# Mutating a nanobody against a bacterial YdhG-like protein

The starting design is a 122-residue nanobody (VHH), and the model finds no convincing way to seat it on its target, a bacterial YdhG-like domain-containing protein. All structures and outcomes here are computed, and none is measured.

Target: MSTASPTIDEYLAKLPDASRMALRELLETIRATVPGMEERASRGVPFFRYRNRRVVGFGATARHLSFYIMEGEVLRTHAAELHGLDVSSTVIRFSSAKPLSRRLIRTLVLARIAEIDRALERSTSRSMSEKR

Starting nanobody: QVQLVESGGGLVQPGGSLRLSCAASGFLSGYVWMGWYRQAPGKQRELVARFYGGVYTTYADSVKGRFTISGDNAKNTVYLQMNSLKPEDTAVYYCNAMYYSGSRSGQLEDYWGQGTQVTVSS

Residues are numbered sequentially along each chain, without an antibody numbering scheme. Mutations are always in the nanobody, and each candidate is compared with the reference, the best design up to that point.

## 1. Y52D+T58S

Y52D+T58S is predicted to perform worse than the reference. In CDR2, an aromatic ring gives way to a short acid and a threonine loses its methyl. Neither design has a reliable pose, so contacts cannot explain the difference.

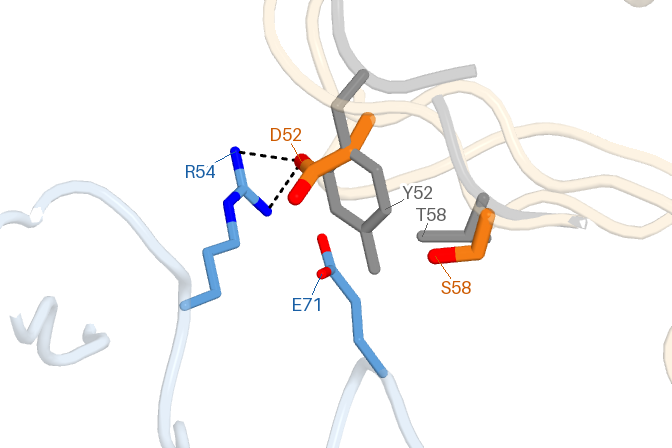
Y52D+T58S with the old binder laid onto the new pose, showing old side chains in gray, new ones in orange and target R54 and E71 in blue. Here and below, any dashes link polar atoms that lie close in one sampled model; the text counts only contacts that most of the models share.

## 2. Y56N

Y56N seems to hurt predicted binding. Another CDR2 tyrosine becomes small and polar, but with the placement still uncertain, I cannot point to a lost contact.

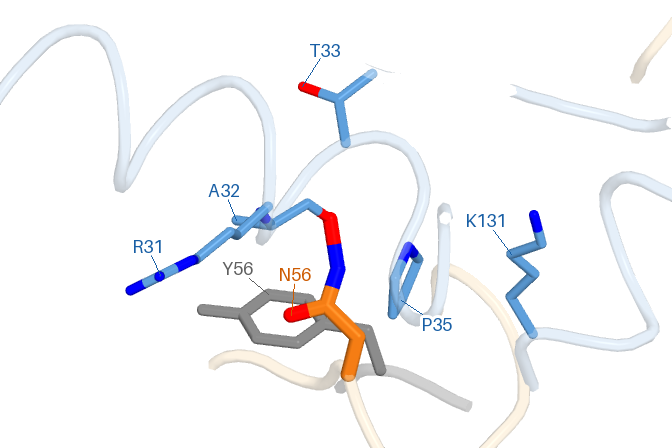
Y56N with target R31, A32, T33, P35 and K131, the old binder laid onto the new pose.

## 3. L108V

Versus the reference, L108V is predicted to bind far better. A well-defined pose emerges, with this CDR3 valine resting against R51 in a target loop. Arginine's hydrocarbon stem can accept a nonpolar neighbor, and the shorter, beta-branched valine may fit there more easily than leucine. This candidate becomes the reference.

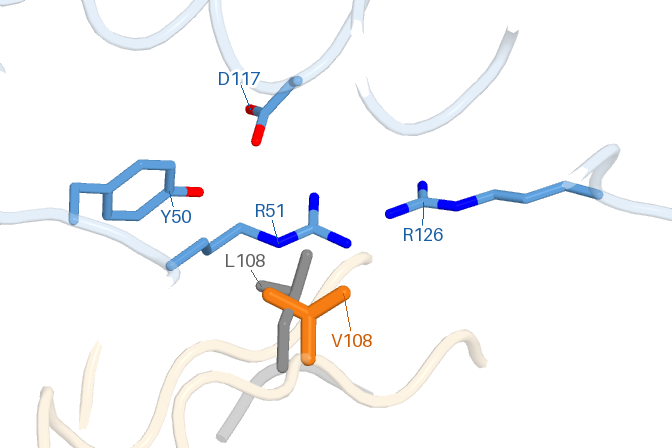
L108V with target Y50, R51, D117 and R126.

## 4. M98L

With M98L, the binder is expected to hold the target less tightly. At the base of CDR3, methionine lies against target D117, whereas leucine meets target L110 in a different pose. Pairing two leucines sounds favorable, but the branched side chain may not fit the arrangement that flexible methionine allows. M98 stays.

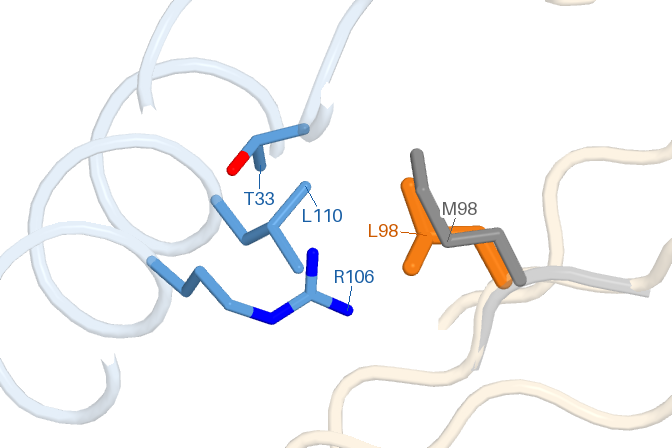
M98L with target T33, R106 and L110, the old binder laid onto the new pose.

## 5. Y56H+G106D

All told, Y56H+G106D binds much more weakly in the prediction. In the reference, binder Y56 covers L110, A111 and A114 on a target helix, while binder G106 grazes target R51. The candidate has no dependable pose. Histidine offers less nonpolar surface, and aspartate restricts a backbone that glycine leaves free, so either could be responsible.

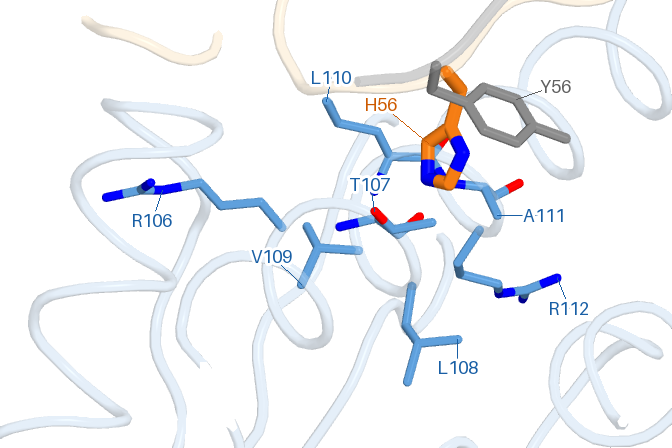
Y56H with target R106, T107, L108, V109, L110, A111 and R112, the variant laid onto the earlier design's pose.

## 6. Y100L+S105P

Against the target, Y100L+S105P is predicted to outperform the reference. Binder Y100 packs on target Y50, while its leucine replacement only brushes V34, P35 and Y50. Binder S105 has no lasting partner, but proline settles against target E38.

The pose shifts, and CDR3 trades anchors. Its S103 gives up hydrogen bonds to target G36 and packing on M37, its G106 gains backbone-to-backbone hydrogen bonds with target G36 and R51, and its V108 now reaches target Y50. Proline may stiffen the loop in a useful shape, though the two effects cannot be separated. Both mutations carry forward.

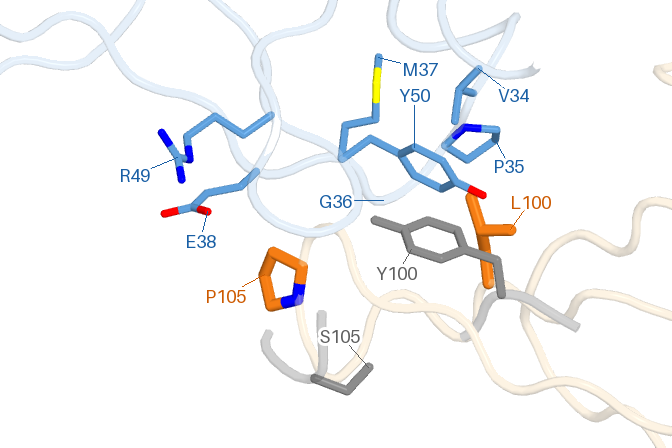
Y100L+S105P with target V34, P35, G36, M37, E38, R49 and Y50.

## 7. L100M+V108I

L100M+V108I looks very damaging to predicted binding. Locally, little seems amiss: methionine packs on target V34 and Y50 more closely than leucine, and isoleucine keeps valine's contacts with Y50 and R51. However, binder G106 loses its backbone hydrogen bond to target R51. I suspect one or both longer side chains nudge the loop out of position, and the reference stands.

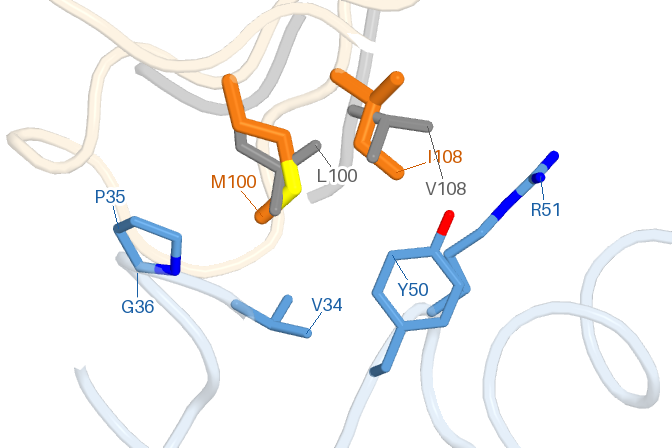
L100M+V108I with target V34, P35, G36, Y50 and R51.

## 8. V108S

Compared with the reference, V108S is predicted to bind worse. Valine sits against target Y50 and R51, while the small, polar serine keeps hold of neither. Taken with the leucine and isoleucine results, this suggests the site wants a nonpolar group of about valine's size, so V108 remains.

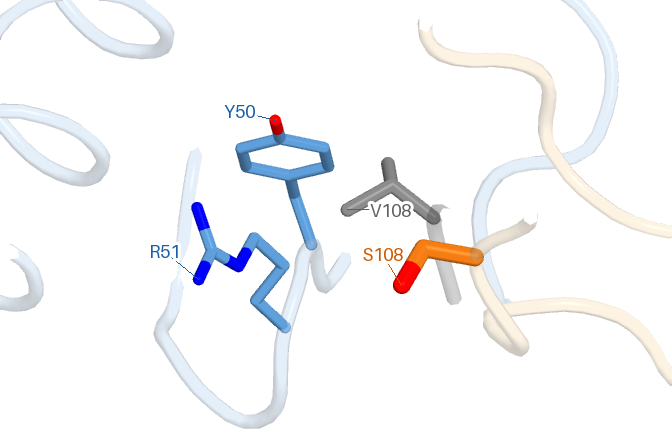
V108S with target Y50 and R51.

## 9. V55I+T58V

With V55I+T58V, the modelled binder appears to grip more tightly. Binder V55 only skims target R103, R106, T107 and L110, whereas isoleucine packs properly on R106 and L110. At binder position 58, threonine grazes target A114 and R118, and valine grazes only A114. Isoleucine's extra carbon plausibly closes a gap against the helix, but neither mutation is tested alone. The pair enters the reference.

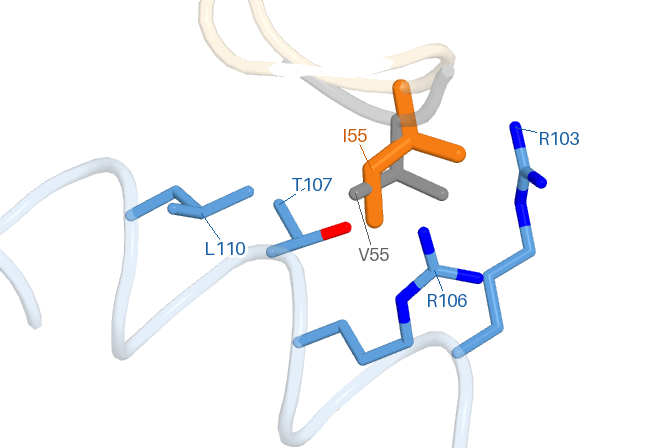
V55I with target R103, R106, T107 and L110.

## 10. Y31V+W33M

Overall, Y31V+W33M makes no real difference to predicted binding. In CDR1, valine loses the tyrosine's contact with target P35, and methionine keeps only Y50 of the tryptophan's target partners V34, Y50 and I113. Binder Y37 also stops packing on target E121.

In exchange, binder R50 forms a salt bridge with target D117, the binder G53 backbone hydrogen-bonds to target R106, and binder L100 packs on target G36. Gains and losses may cancel, and the reference is unchanged.

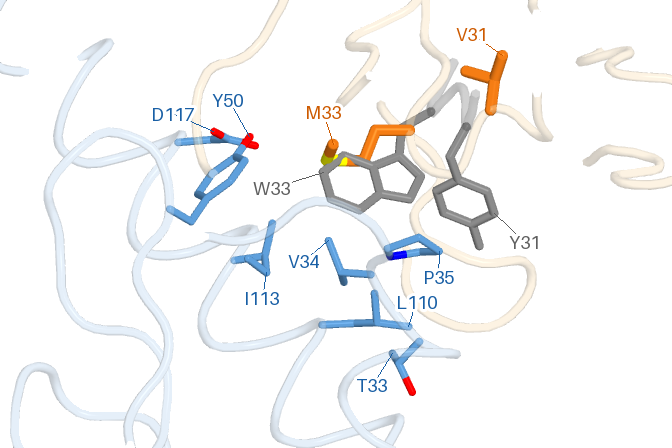
Y31V+W33M with target T33, V34, P35, Y50, L110, I113 and D117.

## 11. Y31F

Y31F performs on par with the reference in the prediction. Either ring lies against target P35, so the hydroxyl seems dispensable. A new hydrogen bond from binder Q107 to target N52 brings no evident benefit, and Y31 is kept.

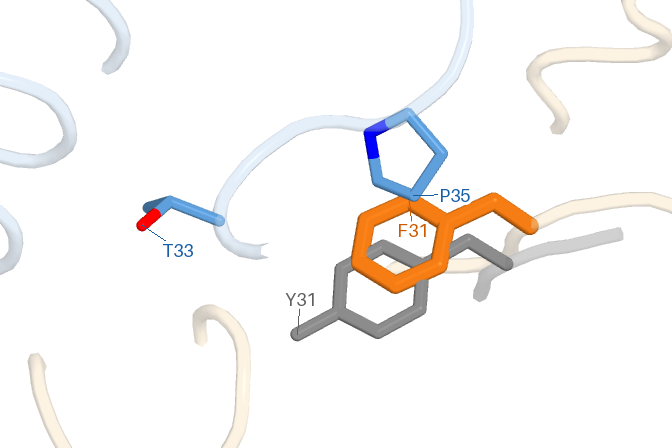
Y31F with target T33 and P35.

## 12. W33A

W33A seems to help predicted binding. Alanine makes no steady contact, giving up all of tryptophan's packing on target V34, Y50 and I113. Binder Y31, Y37 and M98 also lose their packing on target P35, E121 and D117, respectively.

The gains come from other binder residues: V32 packs on target Y50, R50 forms a salt bridge with target D117, and Y52 packs on that same aspartate. My reading is that removing the bulky ring lets its neighbors seat better. The salt bridge is unlikely to be the whole story, since it also appears in Y31V+W33M without a net gain. This is the new reference.

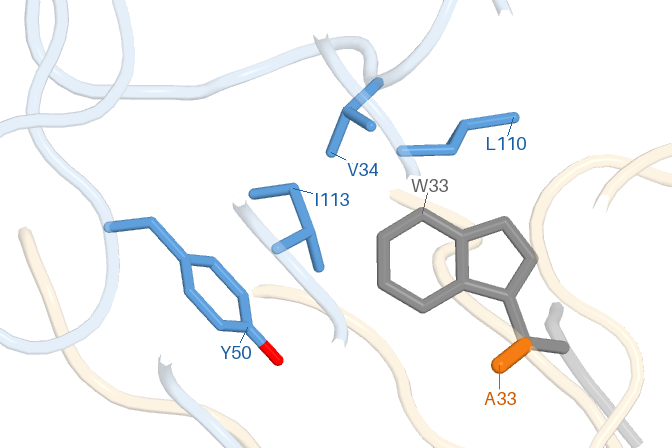
W33A with target V34, Y50, L110 and I113.

## 13. Q107T

Relative to the reference, Q107T is expected to bind about equally well. The CDR3 glutamine only just reaches target N52, and the shorter threonine has no consistent partner. There seems little to lose here, and Q107 stays.

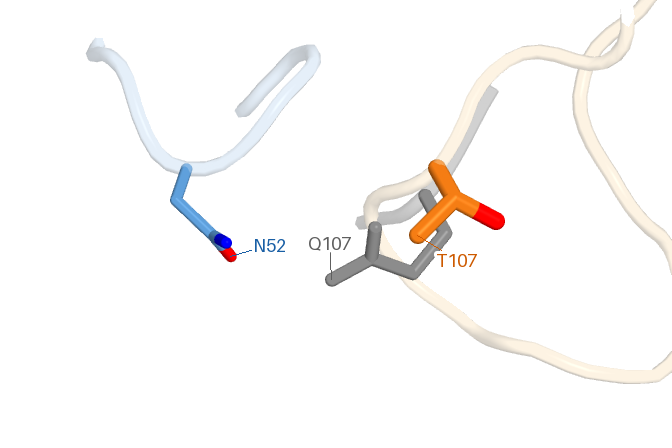
Q107T with target N52.

## 14. P105R

With P105R, the binder appears to bind just as tightly in the model. Proline by now only brushes target E38, and arginine brings a positive charge close to target R40. That should be repulsive, but a long side chain may be well enough solvated to escape the cost. P105 is retained, although proline does not look essential.

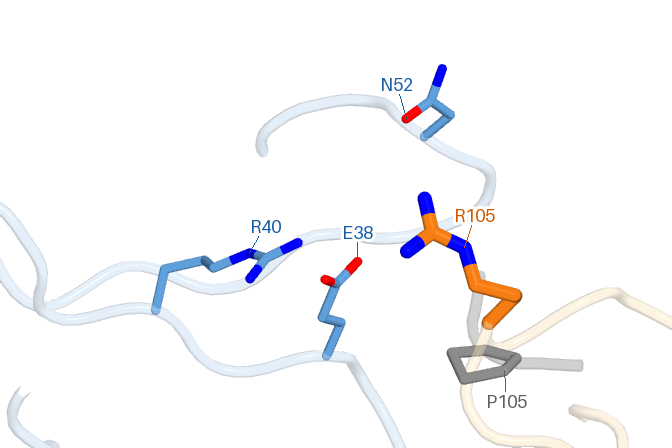
P105R with target E38, R40 and N52.

## 15. Y52R+I55V

On balance, Y52R+I55V is predicted to bind far more weakly. Binder Y52 lies across target L110, I113, A114 and D117 and hydrogen-bonds to D117. Arginine merely grazes I113, making no salt bridge to that acid. Valine at 55 keeps target L110 but lets go of R106.

The pose shifts, and binder Y56 loses its packing on target H78 and A111 and its hydrogen bond to H78. New contacts, from binder Y37 and L47 to target E121 and from binder Q107 to target N52, do not compensate. Since earlier references tolerate V55, I suspect the lost tyrosine most, though this candidate cannot isolate it.

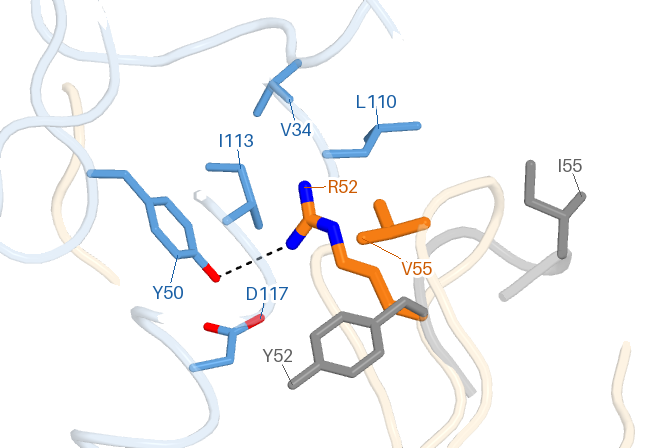
Y52R+I55V with target V34, Y50, L110, I113 and D117, the old binder laid onto the new pose.

## What this target wants

The best design is candidate 12, carrying W33A+V55I+T58V+Y100L+S105P+L108V. It has a well-defined modelled interface and is predicted to bind far better than the start.

Final nanobody: QVQLVESGGGLVQPGGSLRLSCAASGFLSGYVAMGWYRQAPGKQRELVARFYGGIYTVYADSVKGRFTISGDNAKNTVYLQMNSLKPEDTAVYYCNAMYLSGSRPGQVEDYWGQGTQVTVSS

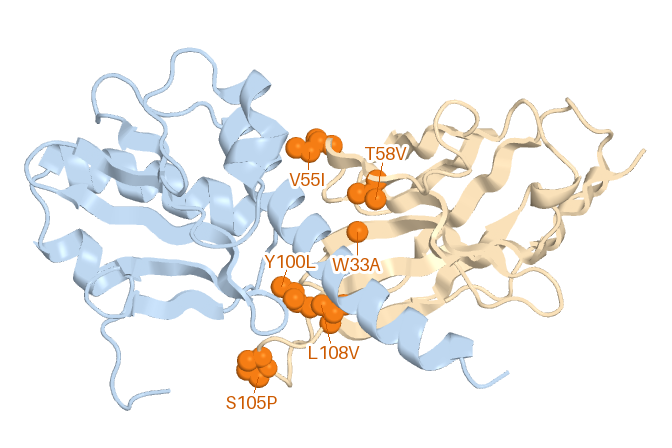
The whole final complex, with the target pale blue, the binder pale orange and side chains that differ from the start as orange spheres.

Against the target's helical face, the predictions favor aromatic and aliphatic CDR2 side chains. Binder Y52 and Y56 cover the patch formed by target L110, A111, I113 and A114, with hydrogen bonds to D117 and H78 respectively, while binder I55 packs on target R106 and L110. The target's acids take polar partners: binder R50 forms salt bridges with D117 and E121, and framework Y37 hydrogen-bonds to E121.

Around target Y50, they favor modestly sized nonpolar residues. Binder V32, L100 and V108 all meet that ring, with L100 also on target G36 and M37, and V108 on target R51. Glycine at binder position 106 supplies backbone hydrogen bonds to target E38 and R51. A small residue is preferred at binder position 33, while 31, 105 and 107 tolerate the changes tried.

The predictions argue against replacing Y52 or Y56 with polar or charged residues, putting leucine at 98, lengthening 100 and 108 together, or moving away from valine at 108. Added packing is worth judging by its effect on the rest of the interface, particularly the CDR3 backbone hydrogen bonds.